Substitutions in a Nanobody Against a DUF2442 Domain-Containing Protein

Target, a DUF2442 domain-containing protein from Gammaproteobacteria: MVITVKAAKYLENYRLSLVFDSGESGHVDLQDLVFKYDAASPLRDINYFKTFRLDEWATVIWDCGFDVSPETLYERATGKRVNWLQ
Binder at the start, a nanobody: QVQLQESGGGLVQPGGSLRLSCAASGFTVSKAIMGWFRQAPGKEREFVAASSWRRGRTNYADSVKGRFTISTDNAKNTVYLQMNSLNSGDTAVYYCAAILGVDLSDLRGPPYDYWGQGTQVTVSS

A model of the two together, with the target as the first chain:
């Protein structure tokens, strides 16, 4: 089963509220990823972080080239695991 | 559990070719940054090649550009490194590495989280 992000909204700091096509919802904190990679450094400015978009494959993306997979978002937001090989 | 297993190394003559394989389990390569690194005796590990999953980018070290090609087979969940026109400077242990769940504009600089055990490539006349 493919998990996709239906909606994403900014909450606070580096956190998003997510709704998945499964009907499940949850919050995700992306601070660790934002500060781990130099390529994500533009996101450290909260105003830039808020410019995220959902692309046509339900990936959360930023124009600077930092993208987060729906599977990662799901696992972080719900605490449930995605079967990567089905 | 994330695992990477390299294979395909061996002894080859200068000018020869090898294809390395990296079988992945515990994640899908179609949602990962996959990279190849190598380490020769007495040298630091160096970047060889990497591919992104969302942006479709590939990046190669200057020393291998035009000779090596990274590719994937999503059905087998496997990443390859095709190595052509090999020379003695390519002798090293080659490692497969992965960054899961994100895509990045820089594929050579970031820390890779998961590593295989390596496969030896030896180029000798």
């Amino acid at each position: 089963m493919v998990i996709t992000v239906k909606a994403a909204k900014y909450l606070e700091n580096y956190r998003l509220s997510l709704v998945f096509d499964s009907g499940e919802s949850g919050h995700v904190d992306l601070q660790d990823l934002v500060f781990k990679y130099d390529a994500a450094s533009p996101l450290r400015d909260i105003n830039y972080f808020k410019t995220f978009r959902l692309d046509e494959w339900a990936t959360v993306i930023w124009d600077c080239g930092f993208d987060v997979s729906p599977e990662t978002l799901y696992e972080r937001a719900t605490g449930k695991r995605v079967n990567w090989l089905q | 559990q994330v695992q990477l297993q390299e294979s395909g190394g061996g002894l080859v003559q200068p000018g020869g070719s090898l294809r390395l394989s990296c079988a992945a389990s515990g994640f899908t390569v179609s949602k990962a940054i996959m990279g190849w690194f190598r380490q020769a005796p007495g040298k630091e590990r160096e970047f060889v090649a990497a591919s992104s999953w969302r942006r479709g980018r590939t990046n190669y070290a200057d020393s291998v550009k035009g000779r090596f090609t990274i590719s994937t087979d999503n059905a087998k969940n496997t990443v390859y490194l095709q190595m052509n026109s090999l020379n003695s400077g390519d002798t090293a242990v080659y490692y497969c590495a992965a960054i899961l769940g994100v895509d990045l504009s820089d594929l050579r600089g970031p820390p890779y989280d998961y590593w295989g055990q390596g496969t030896q490539v030896t180029v000798s006349s």

The target may be a single domain of a longer protein. Residues are numbered sequentially along each chain shown, so the nanobody numbers follow no antibody scheme. All structures here are computed models, and the direction of each change in binding is likewise a computed prediction that no experiment has checked.

The modelled site on the target mixes greasy and charged surface. Tyr37, Ala39 and Phe66 offer a hydrophobic area, with Leu33 and Val68 nearby. Asp55, Asp67 and Glu71 carry negative charge, Lys36 carries positive charge, and Trp84 presents a broad aromatic face. The stretch from Gly65 to Ser69 also has backbone groups available for hydrogen bonds.

The starting nanobody meets this site with all three CDRs. In CDR1, Phe27, Thr28 and Lys31 lie against target Trp84, and Lys31 forms a salt bridge with Glu71. In CDR2, Trp53 covers Ser69, Arg54 pairs with Asp55, and Arg55 pairs with Asp67. In CDR3, Ile99, Val102, Leu104, Pro110 and Pro111 all contact Tyr37, while Gly101 and Asp103 make backbone hydrogen bonds to Ser69 and Asp67. Asp113 forms a salt bridge with Lys36.

1. What happens when Arg54, in CDR2 of the nanobody, becomes leucine (R54L)? Predicted binding is improved, and the variant becomes the incumbent. Arg54 had a salt bridge with target Asp55 and also lay against Asp67. Leu54 gives up the salt bridge, keeps the contact with Asp67 and gains one with Thr59. An uncharged, greasy side chain may simply suit this spot better than a charged one, even with an acidic partner in reach.

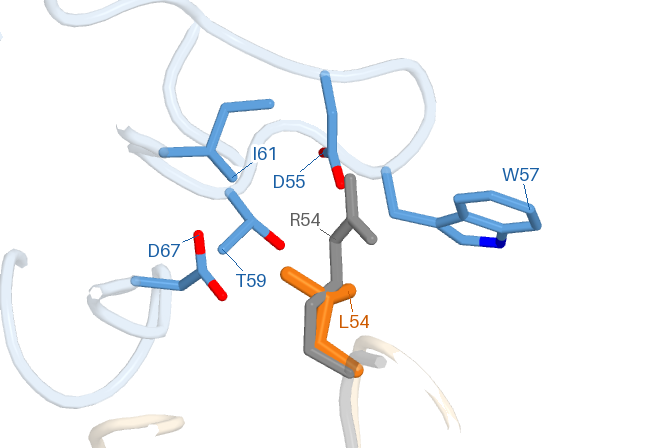
Close-up of R54L, with the old side chain in gray, the new one in orange, and target residues Asp55, Trp57, Thr59, Ile61 and Asp67 in blue. Each close-up shows one of several predicted models, with close polar atoms joined by dashes; the text counts only contacts that most of the models share.

2. How does the incumbent respond when Ser105, in CDR3, becomes aspartate (S105D)? The calculation gives a large predicted loss, so the incumbent stays. Ser105 makes only slight contact with target Ala39, Cys64 and Gly65. Asp105 settles against Gly65, yet this added contact brings no predicted benefit. A plausible reason is that a larger, charged side chain is poorly placed beside these small, uncharged residues.

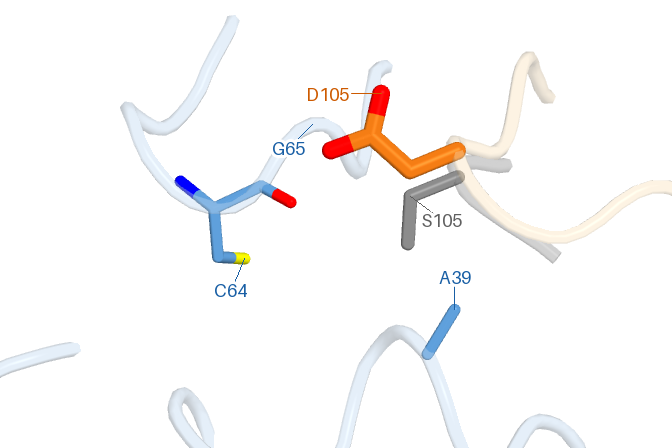
Close-up of S105D, showing target residues Ala39, Cys64 and Gly65.

3. Lys31 sits in CDR1; what if it becomes histidine (K31H)? The substitution is predicted to impair binding, and the incumbent is kept. Lys31 forms a salt bridge with target Glu71 and lies along Trp84. His31 still reaches both residues, but a hydrogen bond replaces the salt bridge. Histidine is mostly uncharged at neutral pH, so weaker attraction to Glu71 probably accounts for the loss.

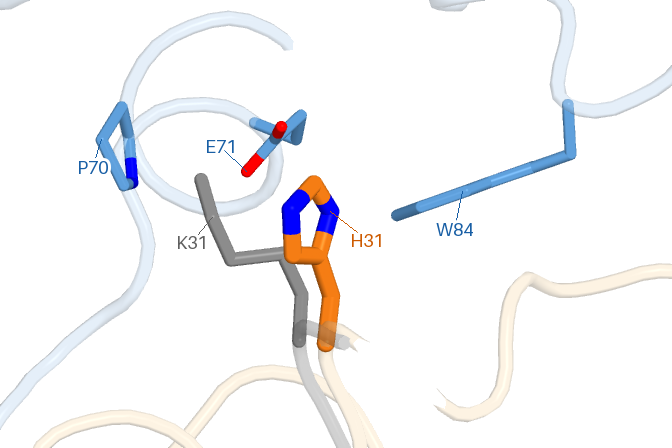
Close-up of K31H, showing target residues Pro70, Glu71 and Trp84.

4. What is the effect of replacing Ile99, in CDR3, with glycine (I99G)? This variant is strongly disfavored by the calculation and is not carried forward. Ile99 rests against target Tyr37 in the incumbent. The variant's placement on the target is not predicted with confidence, so its own contacts cannot be read. The likeliest cost is the hydrophobic side chain itself, since glycine has nothing to set against the tyrosine ring.

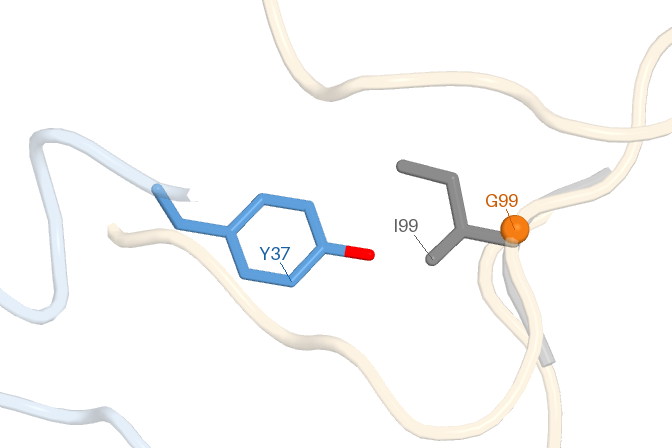
Close-up of I99G, laid onto the earlier design's pose, showing target residue Tyr37.

5. Suppose Lys31 in CDR1 becomes asparagine instead (K31N): how does predicted binding change? It is reduced, and the incumbent remains in place. Asn31 keeps a hydrogen bond to target Glu71 but loses both the salt bridge and the contact with Trp84. Elsewhere, Val102 picks up Leu33 while Pro111 loses Tyr37. As with histidine, a polar side chain without lysine's full charge appears to be a weaker partner for Glu71.

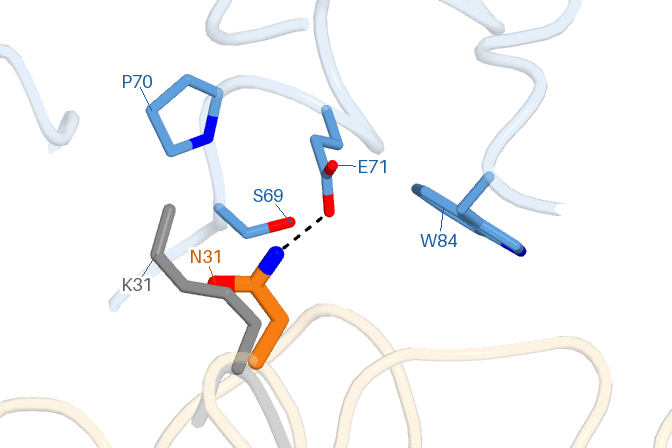
Close-up of K31N, showing target residues Ser69, Pro70, Glu71 and Trp84.

6. Can Pro111, late in CDR3, be exchanged for tryptophan (P111W)? The calculation predicts a large loss, and the incumbent stands. Pro111 lies against target Lys36 and Tyr37. Trp111 stays on Tyr37, reaches Asp38, and its side chain hydrogen-bonds to the backbone of Lys36. Meanwhile the neighboring Pro110 loses its own contact with Tyr37. The bulk of tryptophan may disturb this closely fitted stretch by more than its new contacts return.

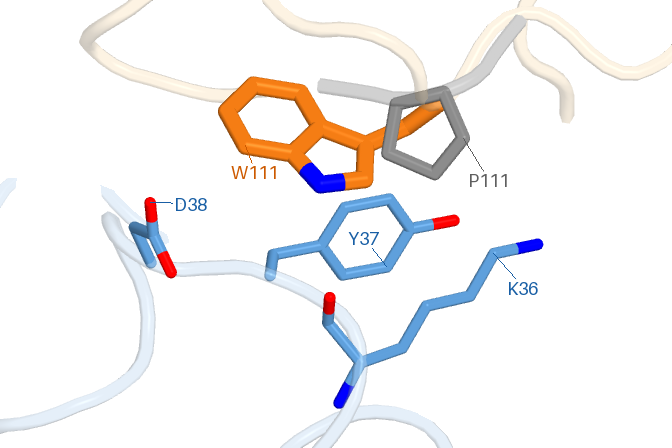
Close-up of P111W, showing target residues Lys36, Tyr37 and Asp38.

7. Val102 lies in the middle of CDR3; what does threonine do there (V102T)? Predicted binding is greatly reduced, so the incumbent is unchanged. Val102 touches target Tyr37 and Phe66. The model gives no dependable placement for the variant, which leaves its new contacts unknown. Threonine is close to valine in size but carries a hydroxyl group, so polarity against two aromatic residues is the probable problem.

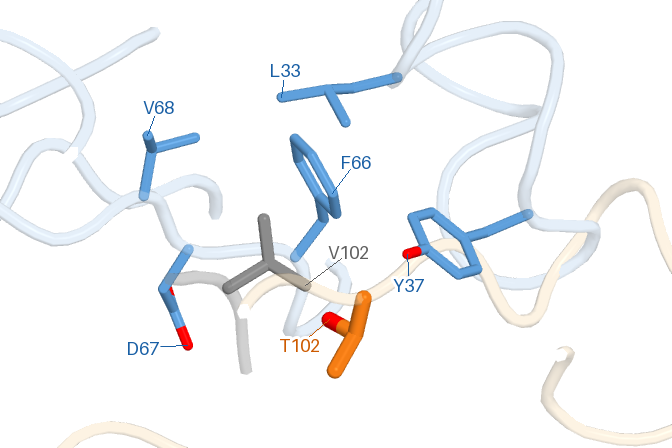
Close-up of V102T, laid onto the earlier design's pose, showing target residues Leu33, Tyr37, Phe66, Asp67 and Val68.

8. With leucine now at position 54 in CDR2, what does phenylalanine do in its place (L54F)? The substitution is disfavored by the calculation, and Leu54 is retained. Leu54 contacts target Thr59 and Asp67. Phe54 holds on to Asp67 but trades Thr59 for Ile61. Both side chains are hydrophobic, so the larger aromatic ring perhaps fits less well here than the smaller leucine.

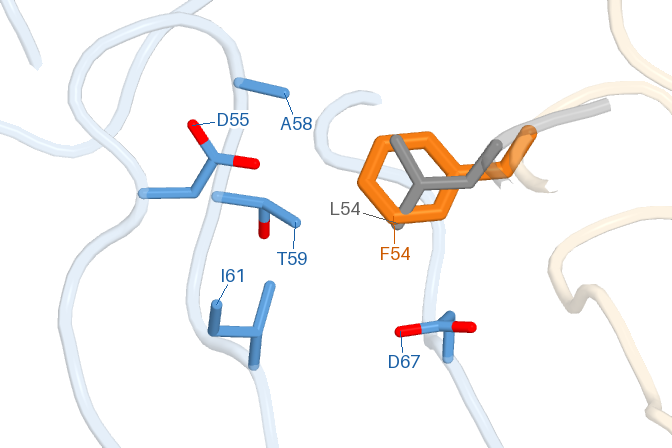
Close-up of L54F, showing target residues Asp55, Ala58, Thr59, Ile61 and Asp67.

9. What if Val102 in CDR3 becomes isoleucine (V102I)? This variant is predicted to improve binding and becomes the new incumbent, now carrying R54L/V102I. Ile102 keeps the valine's contacts with target Tyr37 and Phe66 and adds one with Val68. Isoleucine is one carbon larger and just as greasy, so the gain plausibly comes from covering a little more hydrophobic surface.

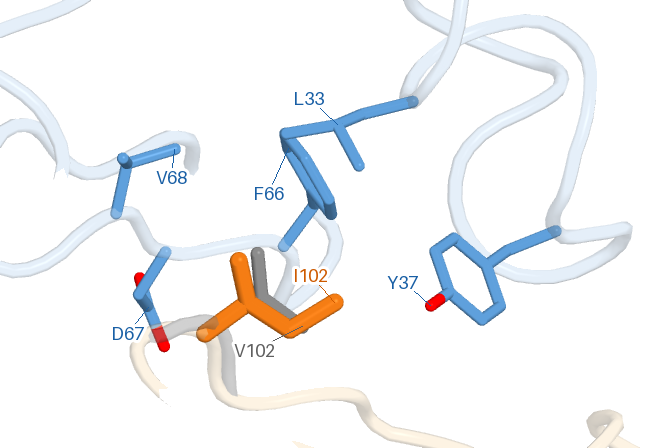
Close-up of V102I, showing target residues Leu33, Tyr37, Phe66, Asp67 and Val68.

10. How does the incumbent fare when Lys31 in CDR1 becomes serine (K31S)? A large predicted loss follows, and Lys31 is kept. The short Ser31 has only marginal contact with target Ser69 and Glu71, so both the salt bridge and the Trp84 contact are gone. Ser105 gains a backbone hydrogen bond with Gly65, but Leu54, Arg55 and Leu104 each lose a contact. Serine is probably too small, and lacks the charge, to do lysine's work.

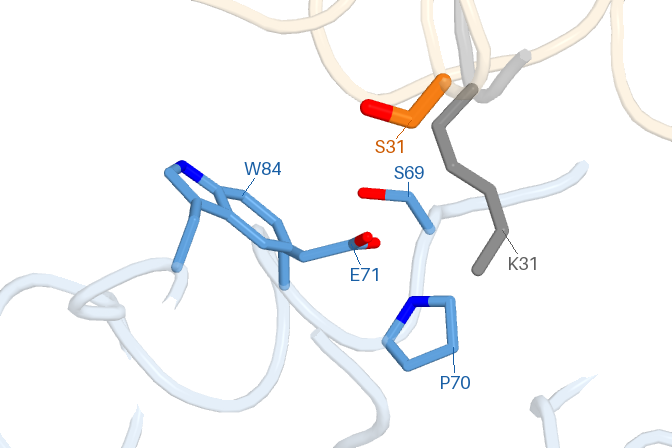
Close-up of K31S, showing target residues Ser69, Pro70, Glu71 and Trp84.

11. Trp53 is a large aromatic residue in CDR2; what follows from making it serine (W53S)? Binding is predicted to be heavily impaired, and the incumbent holds. Trp53 lies over target Ser69, whereas Ser53 has no lasting contact with the target. The effect also spreads: Thr28 loses Trp84, and Leu54 loses both Thr59 and Asp67. The loss of tryptophan's bulk seems to cost more than its single listed contact would suggest.

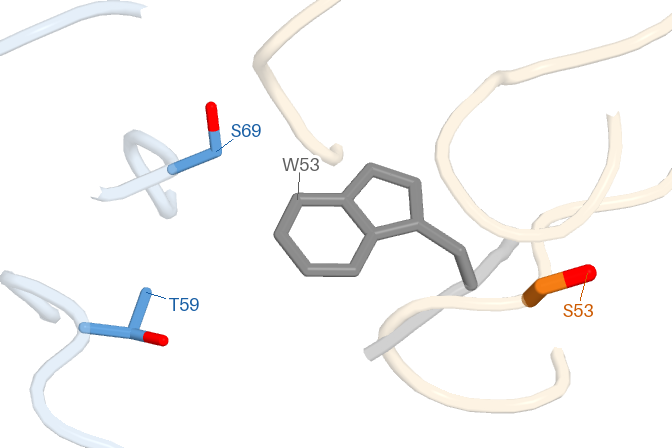
Close-up of W53S, showing target residues Thr59 and Ser69.

12. What changes when Leu104, in CDR3, is shortened to valine (L104V)? Predicted binding drops sharply, and the incumbent is retained. Leu104 touches target Tyr37, Ala39 and Phe66. Val104 keeps Ala39 and Phe66 but no longer meets Tyr37, and Ile102 loses Val68 as well. Valine is equally hydrophobic but smaller, so reduced reach is the natural suspect.

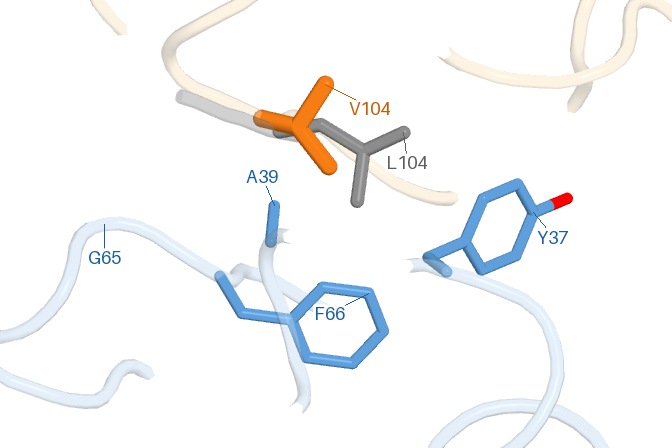
Close-up of L104V, showing target residues Tyr37, Ala39, Gly65 and Phe66.

13. Gly101 in CDR3 has no side chain beyond a hydrogen; what if it becomes isoleucine (G101I)? The calculation strongly disfavors the variant, which is set aside. In the incumbent, the backbone of Gly101 hydrogen-bonds with target Ser69 and Thr72. The variant's position on the target is too uncertain for its contacts to be described. A bulky side chain could well be hard to accommodate where the binder's backbone comes this close.

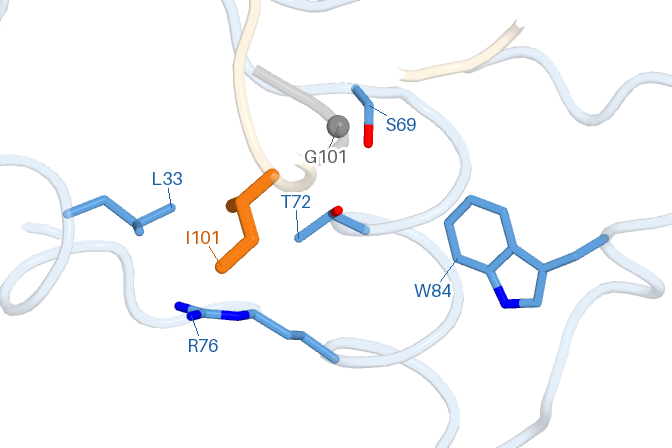
Close-up of G101I, showing target residues Leu33, Ser69, Thr72, Arg76 and Trp84.

14. Does the incumbent tolerate glycine in place of Arg55, in CDR2 (R55G)? Its predicted binding falls by a wide margin, so Arg55 stays. Arg55 forms a salt bridge with target Asp67, its side chain hydrogen-bonds to the backbone of Trp62, and it lies against Gly65. Gly55 keeps none of this. Ser105 and Asp113 gain hydrogen bonds, to Gly65 and Tyr37, while Leu54 loses Thr59. Losing the positive charge opposite Asp67 is a likely major cost.

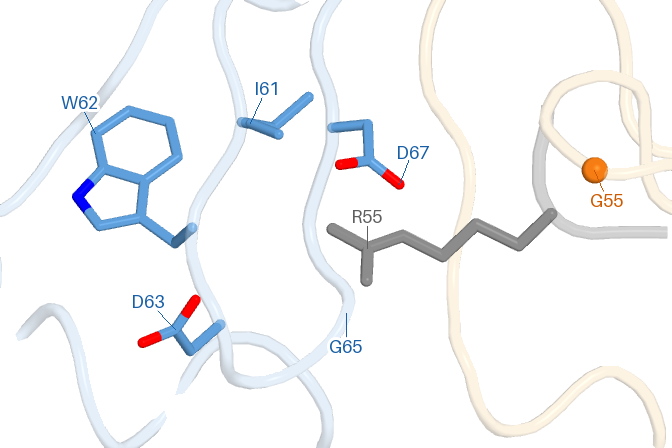
Close-up of R55G, showing target residues Ile61, Trp62, Asp63, Gly65 and Asp67.

15. What does a small trim do at Thr28 in CDR1, from threonine to serine (T28S)? Predicted binding is essentially unchanged, and the incumbent is kept. Thr28 lies against target Trp84, while Ser28 meets the same residue through a backbone hydrogen bond. Leu100 gains contact with Trp84, and Ile102 loses Val68. These shifts may roughly cancel, as the two side chains are similar in size and polarity.

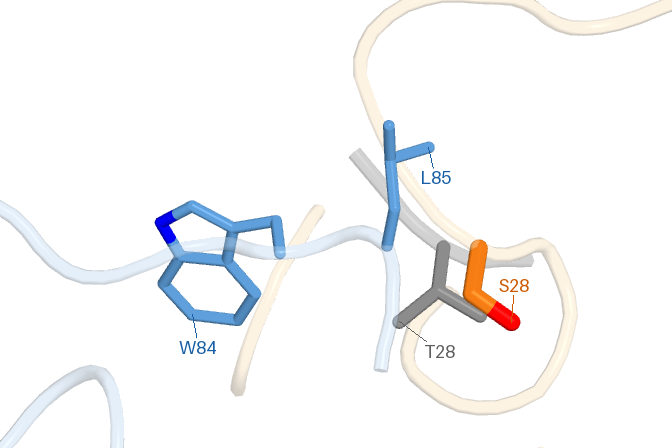
Close-up of T28S, showing target residues Trp84 and Leu85.

16. If Leu104 in CDR3 is enlarged to phenylalanine (L104F), what is the result? The variant shows a large predicted loss, and Leu104 remains. Phe104 touches the same three target residues as the leucine did, Tyr37, Ala39 and Phe66, and Asp113 even gains a hydrogen bond to Tyr37. The listed contacts therefore do not explain the loss. Since valine also does badly here, the site may be sensitive to side-chain size in both directions.

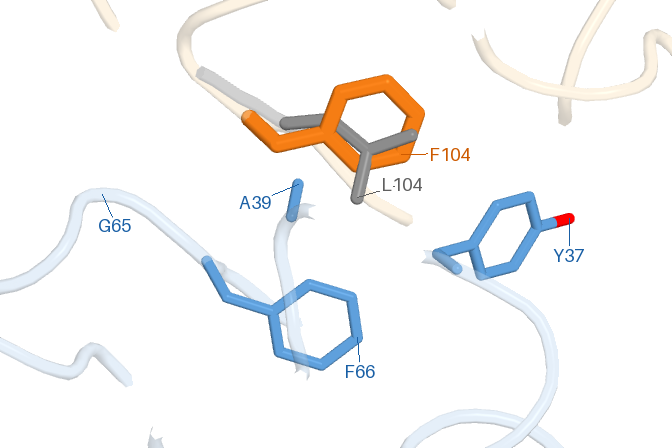
Close-up of L104F, showing target residues Tyr37, Ala39, Gly65 and Phe66.

17. Asp103 in CDR3 sits near a target residue of like charge; what if it becomes isoleucine (D103I)? Binding is predicted to be much impaired, and the incumbent stays. Asp103 shares backbone hydrogen bonding with target Asp67 and lies against it, despite the two negative charges. The variant has no reliably modelled placement, so it is unclear which of these contacts survive. Removing the like charge does not help overall, and the contacts do not show why.

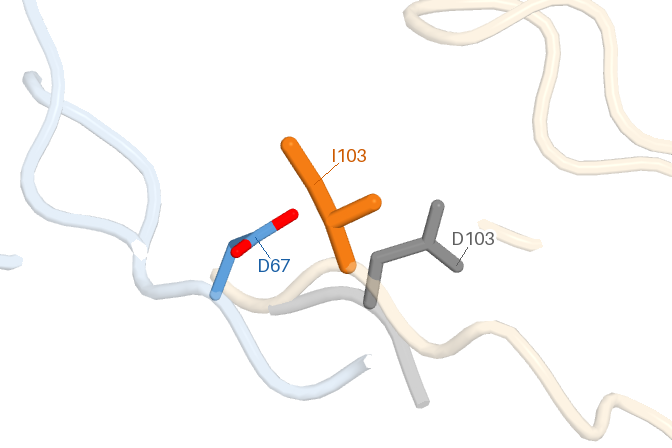
Close-up of D103I, showing target residue Asp67.

18. What happens when Pro111 in CDR3 becomes lysine (P111K)? Predicted binding is again far lower, and the incumbent is not replaced. Pro111 lies against target Lys36 and Tyr37, but Lys111 has only a faint contact with Tyr37 and none with Lys36. Asp113 gains a hydrogen bond to Tyr37, which does not make up the difference. Placing a second positive charge near Lys36 is probably unhelpful.

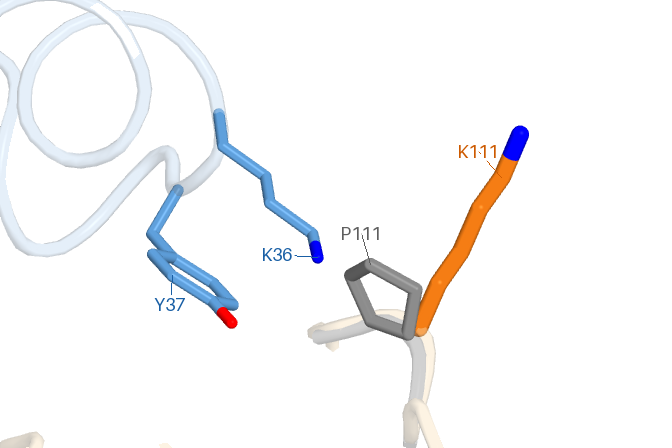
Close-up of P111K, showing target residues Lys36 and Tyr37.

The overall best design is thus the starting nanobody with R54L/V102I, and it is predicted to bind better than the start.

Best design: QVQLQESGGGLVQPGGSLRLSCAASGFTVSKAIMGWFRQAPGKEREFVAASSWLRGRTNYADSVKGRFTISTDNAKNTVYLQMNSLNSGDTAVYYCAAILGIDLSDLRGPPYDYWGQGTQVTVSS

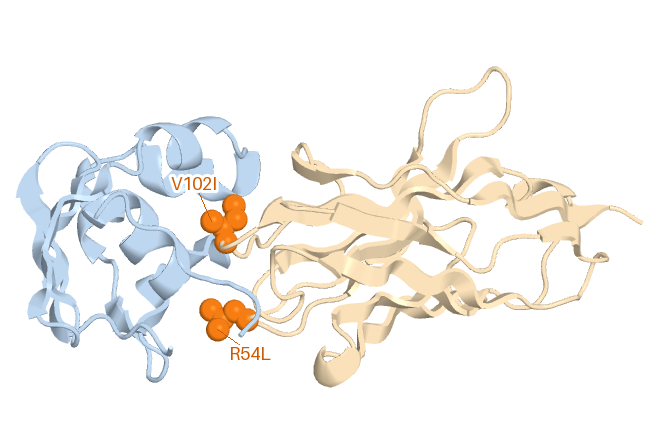
The whole final complex, with the target in pale blue, the binder in pale orange, and the side chains that differ from the start shown as orange spheres.

What does this target want from a binder? The predictions favor a hydrophobic CDR3 set against target Tyr37 and Phe66. Position 102 favors a greasy branched side chain, with isoleucine ahead of valine and polar threonine far behind. Position 104 favors leucine over both the smaller valine and the larger phenylalanine. Position 99 appears to need more than glycine; isoleucine is the only side chain modelled there.

Charge matters at chosen points. Lysine at 31 is favored opposite Glu71, ahead of histidine, asparagine and serine, and serine falls furthest. Arginine at 55 is favored over glycine opposite Asp67. Yet an available acidic partner is no guarantee: at position 54, leucine is favored over an arginine that had a salt bridge, and also over phenylalanine.

Other positions call for a particular size or shape. Tryptophan at 53 is favored over serine, glycine at 101 over isoleucine, and proline at 111 over both tryptophan and lysine. Aspartate at 103 is favored over isoleucine for reasons the contacts leave open. Position 28 accepts threonine or serine about equally.

The predictions advise against polar groups facing the aromatic patch, bulk at position 101, and a negative charge at position 105. They also caution against counting contacts alone, since S105D, P111W and L104F all kept or gained contacts and still fared much worse. Most positions were tried with only one or two alternatives, so these preferences are best treated as starting points for experiment.